Client: The target is an antitoxin from Limosilactobacillus, possibly just one domain of it, and the binder is an antibody Fv.

Target sequence: MNKTFMSGYYQGVIEVAPASLSAAKVEELAVTMTIQHLRHAGVSITTIHDFLIDDLHADTRLVNRYINCDADQLETAQARILAGAFAG

Starting design: VH: EVQLVESGGGLVQPGGSLRLSCAASEFTVSSYIMSWVRQAPGKGLEWVSVIGRIGITGYADSVKGRFTISRDSSKNTLYLQMNSLRAEDTAVYYCARFSGQKGFQYWGQGTLVTVSS VL: DIQMTQPPSPLFASVGDRVTITCRASQSIDNYLAWYQQKPGKAPKLLIYKASILQSGVPSRFSGSGSETEFTLTISSLQPDDFATYYCQQNDSKPYTFGQGTKVEIK

The two are predicted to dock like this:
Amino acid sequence: MNKTFMSGYYQGVIEVAPASLSAAKVEELAVTMTIQHLRHAGVSITTIHDFLIDDLHADTRLVNRYINCDADQLETAQARILAGAFAG
Amino acid sequence: EVQLVESGGGLVQPGGSLRLSCAASEFTVSSYIMSWVRQAPGKGLEWVSVIGRIGITGYADSVKGRFTISRDSSKNTLYLQMNSLRAEDTAVYYCARFSGQKGFQYWGQGTLVTVSS
Amino acid sequence: DIQMTQPPSPLFASVGDRVTITCRASQSIDNYLAWYQQKPGKAPKLLIYKASILQSGVPSRFSGSGSETEFTLTISSLQPDDFATYYCQQNDSKPYTFGQGTKVEIK
Repeated sequence: MNKTFMSGYYQGVIEVAPASLSAAKVEELAVTMTIQHLRHAGVSITTIHDFLIDDLHADTRLVNRYINCDADQLETAQARILAGAFAG
Repeated sequence: EVQLVESGGGLVQPGGSLRLSCAASEFTVSSYIMSWVRQAPGKGLEWVSVIGRIGITGYADSVKGRFTISRDSSKNTLYLQMNSLRAEDTAVYYCARFSGQKGFQYWGQGTLVTVSS
Repeated sequence: DIQMTQPPSPLFASVGDRVTITCRASQSIDNYLAWYQQKPGKAPKLLIYKASILQSGVPSRFSGSGSETEFTLTISSLQPDDFATYYCQQNDSKPYTFGQGTKVEIK
């Protein structure tokens, strides 16, 4: 999996995120979805972690919060973020 | 050796604009996270802006909406466009290569921006 | 925002002294803490990253320790080249923030 592919997915999430989300919530959504997607594609946790932090400047705090979460936990976080977009 | 050379600083009136440049050698600007950090005379360091591998940007609240970080891969150069300048923007502006794990690894020599009537 | 606090006073020391500089974060930053040295008219220079890892080319008399909210930079035997201002900085989350600096001055 090359960095162009991984970057394209992350950027795609940002571009389709609801306009009502704050920049911080858009970043949180992109981090959680990218972790889930890349893990499903067989990319190692270490590679995903280093990529998000050292190529995309995603907040280390966010990446560390989610990097060890399972799919259900990641989807729950995504649902919570998106519910906030509609509640407002 | 890694080198970063800033230019474009000078004296400008409040409300004015200025574009800073940072020429990089020995590495490709677009392959790394790049950043601007400033230091007001006699004061500490303040992060200003960051740009990542695919052009995703971040800004300090104090400059958001007024400053724009960008780069030109063909010239291997990082830019900071500064608009609506204020007296509190007076500082030496450093270009730096950033890593989320290591912080600001390499710094240029800085370029002085003075915003004064 | 994460505030980084260094005790605000010149630290007076003599060549050969063991010098300890402290830094406190307003919330946990794990070990995403860097130390920089800056001399007048010069850019900062990275000394330590990830709280304790020495940057390439930095003399071994410099060391870092701590985690979470409390961090220490130590110079085991101060040399004339070490009189400078030292900054801590967190890169756990944006905005990336620096301490106000600790100036090490000759006694």

Where does the antibody sit?

Consultant: Mainly on the target's H57–D59 loop and the helices around it, including the acidic D50, D54 and D55 on one side and T60 and R61 on the other. Numbering runs sequentially along each chain. All structures and outcomes here are model predictions, so experiments might show something different.

Client: One mutant combines heavy-chain R53Q and light-chain D92Q. R53 forms a salt bridge and backbone hydrogen bond with target D55, and lies against the like-charged K3. D92 pairs its backbone with target T60 and R61. What happens?

Consultant: The modelled interface deteriorates sharply, leaving no reliable pose. Both replacements remove a charge beside an opposite target charge, which may explain it, but their effects cannot be separated.

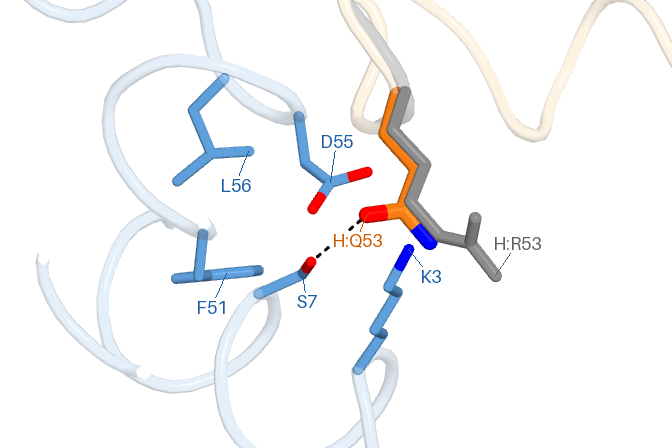
Heavy-chain R53Q near target K3 and D55, with the old side chain gray, the new one orange and target residues blue. Only one of the repeated predictions is pictured each time, with dashes for its possible hydrogen bonds; the description keeps to bonds found in a majority of the models.

Client: What about heavy-chain G100S? The glycine's backbone hydrogen-bonds to target D54.

Consultant: This mutant is far less likely to bind, by the model, and has no dependable placement. Glycine allows backbone angles and close approaches that serine finds difficult, and this loop may need them.

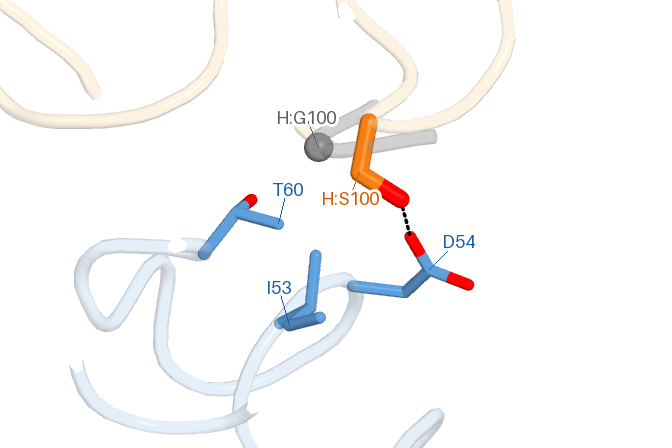
Heavy-chain G100S with target I53, D54 and T60.

Client: And heavy-chain I54A, where isoleucine packs against target S7, Q11 and L56?

Consultant: The modelled interface improves, and this mutant becomes the parent, the design that further replacements build on. Alanine only grazes those residues. The contacts alone don't explain the gain, though a smaller side chain may let the loop settle more easily against the helix.

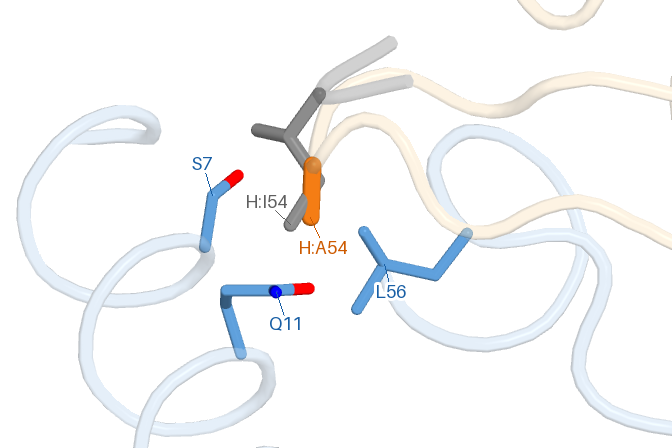
Heavy-chain I54A with target S7, Q11 and L56.

Client: Heavy-chain G58 just brushes target H57. How does G58R fare?

Consultant: Predicted binding becomes much less likely, and the antibody has no clear position. A long, charged arginine probably doesn't fit this close to the target loop.

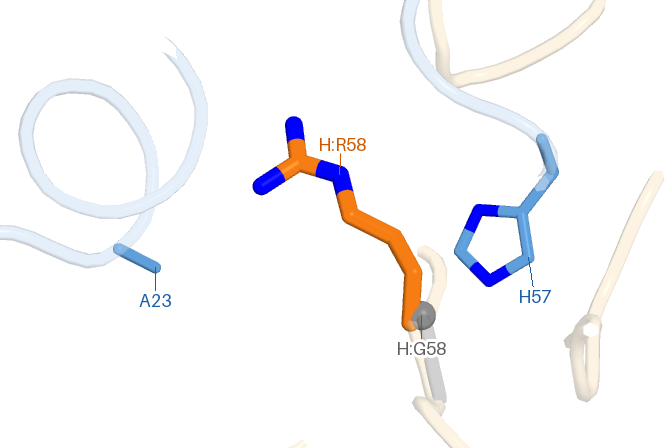
Heavy-chain G58R, overlaid on the parent's pose, with target A23 and H57.

Client: Take light-chain Y32H with light-chain Y96S. Y32 rests on target T60, while Y96 makes faint contact with target H57.

Consultant: Together they make the modelled interface deteriorate severely, with no trustworthy pose. Serine gives up a whole aromatic ring and histidine offers a smaller one, so lost packing is plausible, but this pair cannot tell us where.

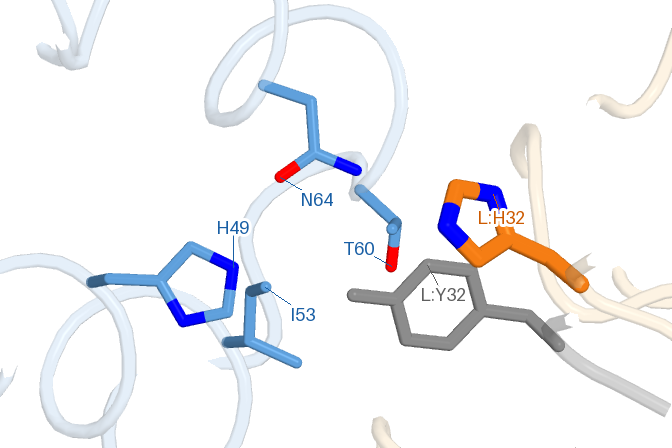
Light-chain Y32H with target H49, I53, T60 and N64.

Client: How about heavy-chain I56T with light-chain K94Y? I56 packs against target Y10, Q11, I14 and H57, with a backbone hydrogen bond to H57. K94 forms salt bridges with target E27 and D59 and hydrogen-bonds to H57.

Consultant: By the model, the mutant is much less likely to bind, and its placement is uncertain. Tyrosine cannot make lysine's salt bridges, an obvious suspect, although threonine also offers less hydrophobic surface than isoleucine.

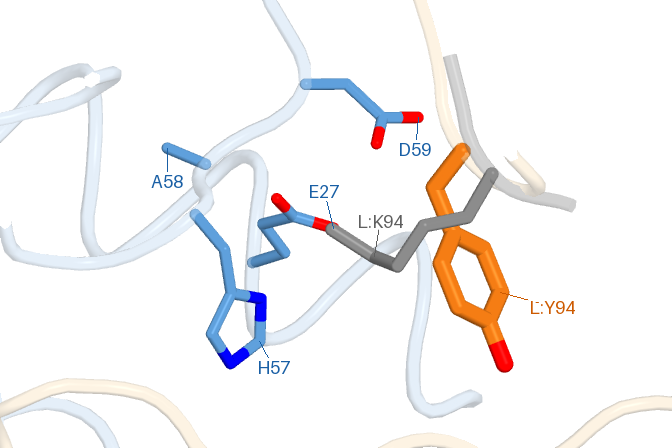
Light-chain K94Y, overlaid on the parent's pose, with target E27, H57 and D59.

Client: Another pairs heavy-chain S99A with light-chain S93N. S99 hydrogen-bonds to target D54, and S93 lies against target D59.

Consultant: The modelled interface deteriorates greatly, and no convincing pose emerges. Alanine lacks a hydroxyl for D54, and the larger asparagine could crowd D59. Either or both may matter.

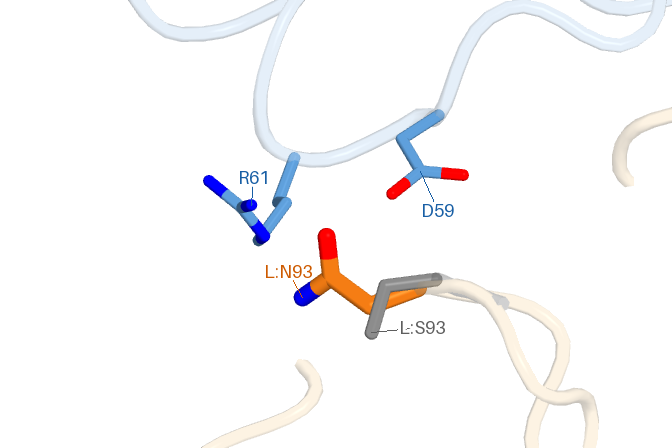
Light-chain S93N, overlaid on the parent's pose, with target D59 and R61.

Client: What does light-chain D92R do alone? The aspartate packs against target R61, with backbone hydrogen bonds to T60 and R61.

Consultant: It leaves the antibody far less likely to bind, by the model, and without a settled pose. Arginine puts a positive charge beside target R61, so repulsion is a reasonable inference. Loss of the aspartate is also common to both mutants at this position.

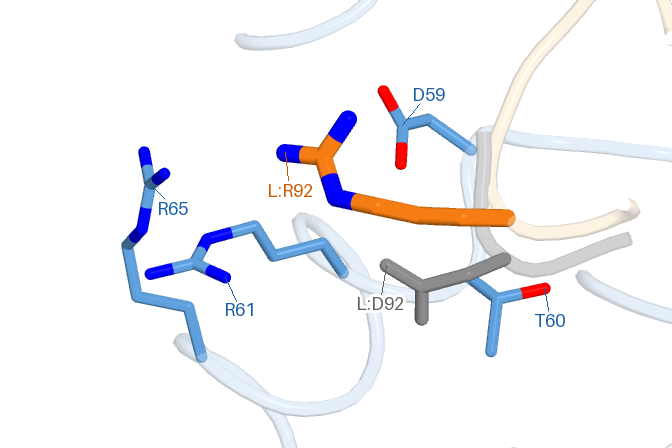
Light-chain D92R with target D59, T60, R61 and R65.

Client: Consider heavy-chain S31K and G52F. Both original residues skim target D55, and G52 also skims H57.

Consultant: There is a large deterioration in the modelled interface, and the pose becomes unreliable. Both replacements add bulk. A phenyl ring may find no room where glycine lay beside the target, but the lysine cannot be cleared.

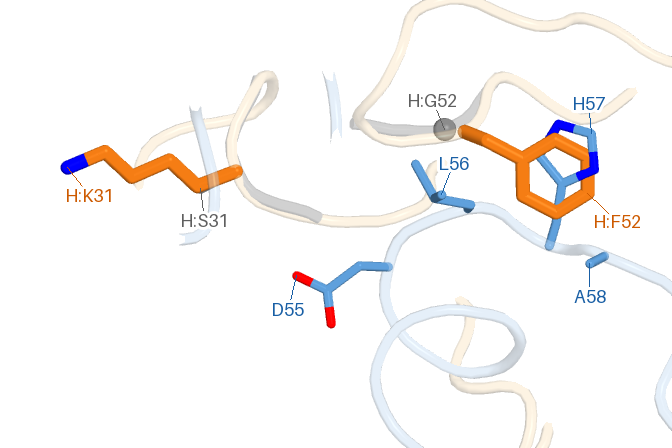
Heavy-chain G52F and S31K, overlaid on the parent's pose, with target D55, L56 and H57.

Client: And heavy-chain F98R with light-chain K94S? F98 has no consistent target contact, while K94 reaches target E27, H57 and D59.

Consultant: Binding is far less likely, by the model, which cannot place the antibody with confidence. Serine has neither lysine's reach nor its charge. Replacing F98 could also disturb the antibody's own packing.

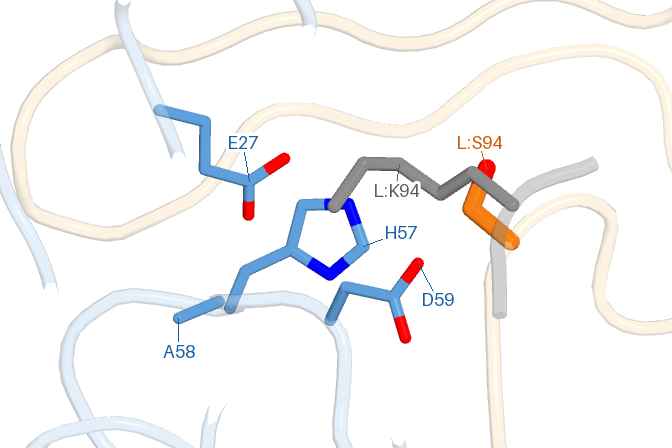
Light-chain K94S with target E27, H57 and D59.

Client: Suppose those positions, with the same original contacts, get heavy-chain F98M and light-chain K94H instead?

Consultant: Again the modelled interface deteriorates sharply, with no firm pose. Methionine stays hydrophobic, but histidine is shorter than lysine and mostly neutral. Suspicion grows that the acidic patch needs K94, though every replacement there has come with another change.

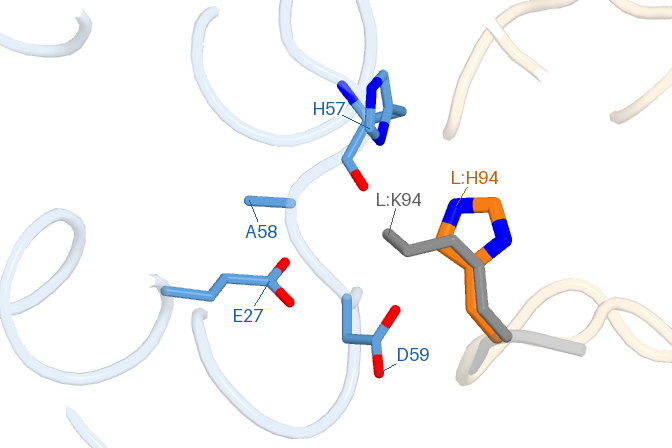
Light-chain K94H, overlaid on the parent's pose, with target E27, H57 and D59.

Client: What of heavy-chain V50L and S99T? V50 packs against target H57, and S99 hydrogen-bonds to target D54.

Consultant: The mutant is much less likely to bind, by the model, and lacks a credible pose. Each replacement adds just one carbon, and threonine keeps the hydroxyl, so at least one of these spots seems tightly fitted.

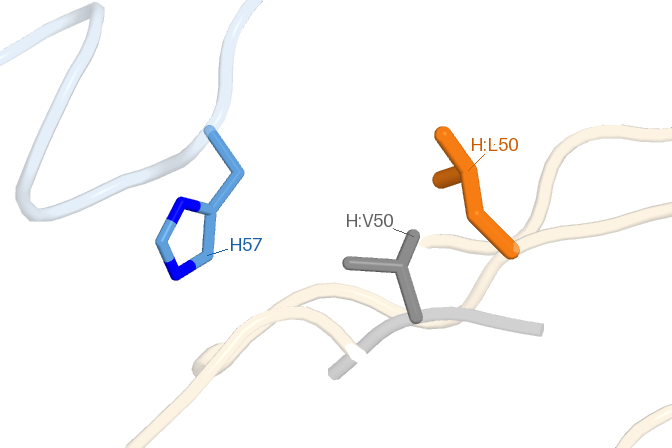
Heavy-chain V50L with target H57.

Client: Now heavy-chain R53K and A54R. R53 holds its salt bridge to target D55 near K3, and A54 lightly touches target S7, Q11 and L56.

Consultant: The modelled interface deteriorates, though less drastically. K53 keeps the salt bridge and backbone bond to D55. R54 hydrogen-bonds to target T4 and S7 and packs on S7 and L56. Elsewhere, heavy-chain S99 and G100 lose their bonds to target D54, and heavy-chain I56 loses target I14. The pair may shift the antibody, gaining local contacts at the expense of more useful ones.

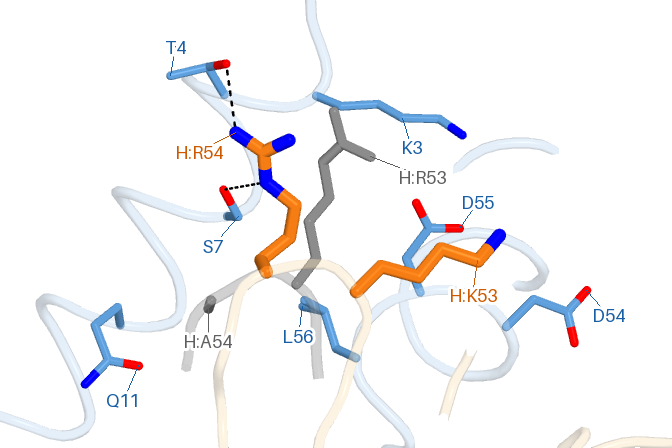
Heavy-chain R53K and A54R with target K3, T4, S7 and D55.

Client: How does light-chain Y96I do by itself, given that the tyrosine only grazes target H57?

Consultant: The model makes binding much less likely and finds no reliable arrangement. That slight contact doesn't explain it. The ring may support the antibody's loops around H57, which would also fit the earlier mutant containing Y96S.

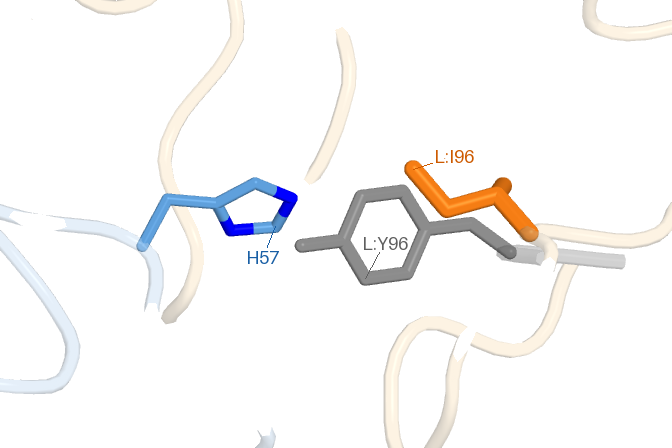
Light-chain Y96I with target H57.

Client: Here is heavy-chain G58S with light-chain Y32H. G58 brushes target H57, and Y32 packs against target T60.

Consultant: This one is more likely to bind, by the model, and both replacements join the parent. S58 still brushes H57, and H32 still packs on T60. A backbone hydrogen bond to T60 now comes from heavy-chain G100 instead of light-chain N91, suggesting a small reseating. Neither replacement can claim the credit alone. Still, position 58 evidently accommodates serine where it rejected arginine, and Y96S becomes the likelier culprit in the earlier Y32H pair.

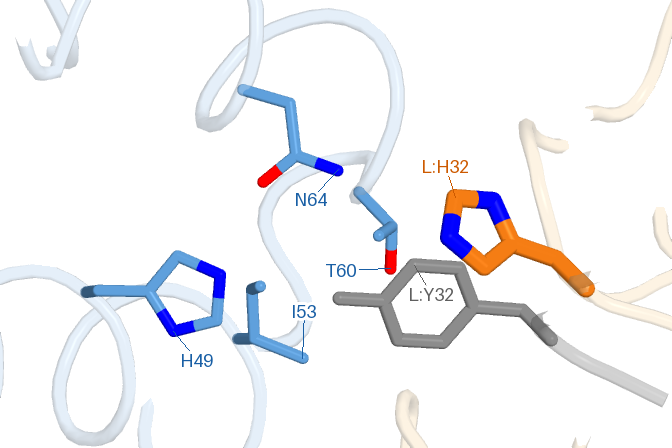
Light-chain Y32H with target H49, I53, T60 and N64.

Client: What about heavy-chain I51N and I56N? I51 hardly touches target H57. I56 packs against target Y10 and I14, and its backbone hydrogen-bonds to H57.

Consultant: The modelled interface holds about level, so the parent stays. N51 remains marginal to H57. N56 gives up Y10 and I14, but keeps the backbone bond, packs on H57, and adds hydrogen bonds to H57 and the backbone of target L56. Heavy-chain G100 loses its bond to target T60. The polar gains may simply offset the losses.

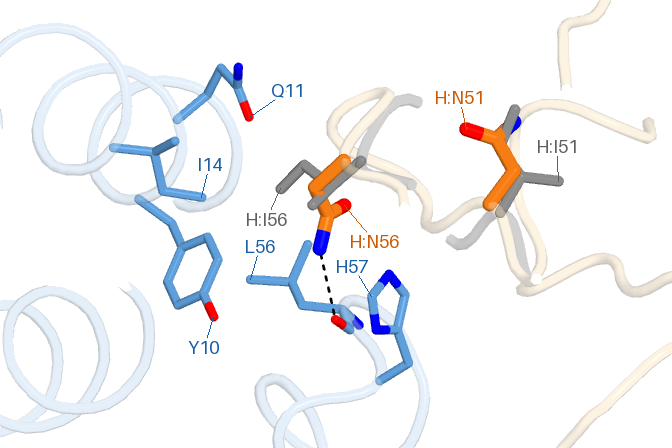
Heavy-chain I56N and I51N with target Y10, I14, L56 and H57.

Client: And heavy-chain I56N with light-chain S93A? I56 has those same contacts, and S93 lies against target D59.

Consultant: The modelled interface improves, and both replacements are kept. N56 again bonds to target L56 and H57, while A93 still packs on D59. Light-chain Q27 gains a hydrogen bond to target R61, and heavy-chain G100 loses its bond to target T60. Since I56N appears in both mutants, the difference presumably comes from adding S93A, keeping heavy-chain I51, or both.

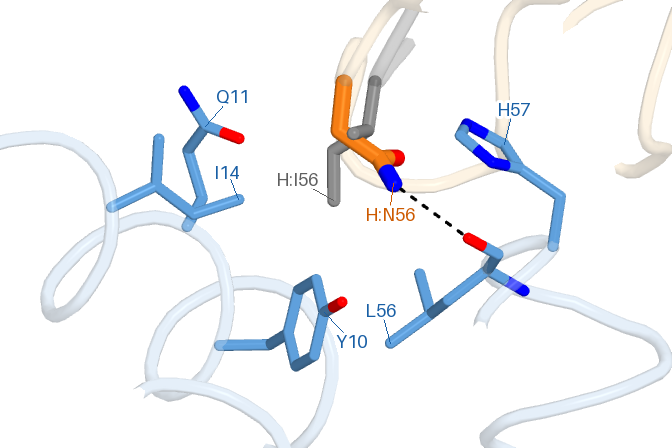
Heavy-chain I56N with target Y10, I14, L56 and H57.

Client: Which design comes out best overall?

Consultant: That one, carrying heavy-chain I54A, I56N and G58S with light-chain Y32H and S93A. It is far more likely to bind than the starting design, by the model, and its interface is confidently predicted.

Final design: VH: EVQLVESGGGLVQPGGSLRLSCAASEFTVSSYIMSWVRQAPGKGLEWVSVIGRAGNTSYADSVKGRFTISRDSSKNTLYLQMNSLRAEDTAVYYCARFSGQKGFQYWGQGTLVTVSS VL: DIQMTQPPSPLFASVGDRVTITCRASQSIDNHLAWYQQKPGKAPKLLIYKASILQSGVPSRFSGSGSETEFTLTISSLQPDDFATYYCQQNDAKPYTFGQGTKVEIK

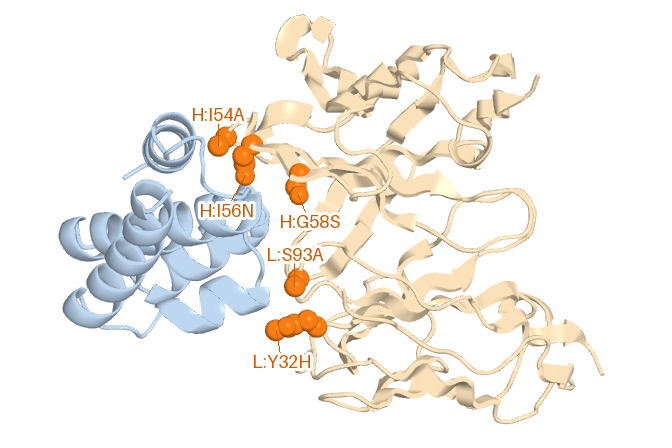
The whole final complex, with the target pale blue, the binder pale orange and side chains that differ from the start as orange spheres.

Client: So what does this target want from a binder?

Consultant: The predictions favor matched charges and hydrogen bonds along the target's D54–R61 stretch. Heavy-chain R53 meets target D55, light-chain K94 meets target E27 and D59, and light-chain D92 meets target R61. Heavy-chain S99, G100 and Q101 supply hydrogen bonds to target D54. Around target H57, they favor hydrophobic heavy-chain I33 and V50, a polar N56, and the aromatic light-chain Y96 nearby.

Small residues suit heavy-chain 54 and 58 and light-chain 93, and histidine serves at light-chain 32. Avoid a positive charge facing target R61, a side chain at heavy-chain 100, arginine at heavy-chain 58, and loss of the light-chain Y96 ring. On the weaker evidence of paired replacements, also keep light-chain K94 and avoid extra bulk at heavy-chain 50, 52 and 99.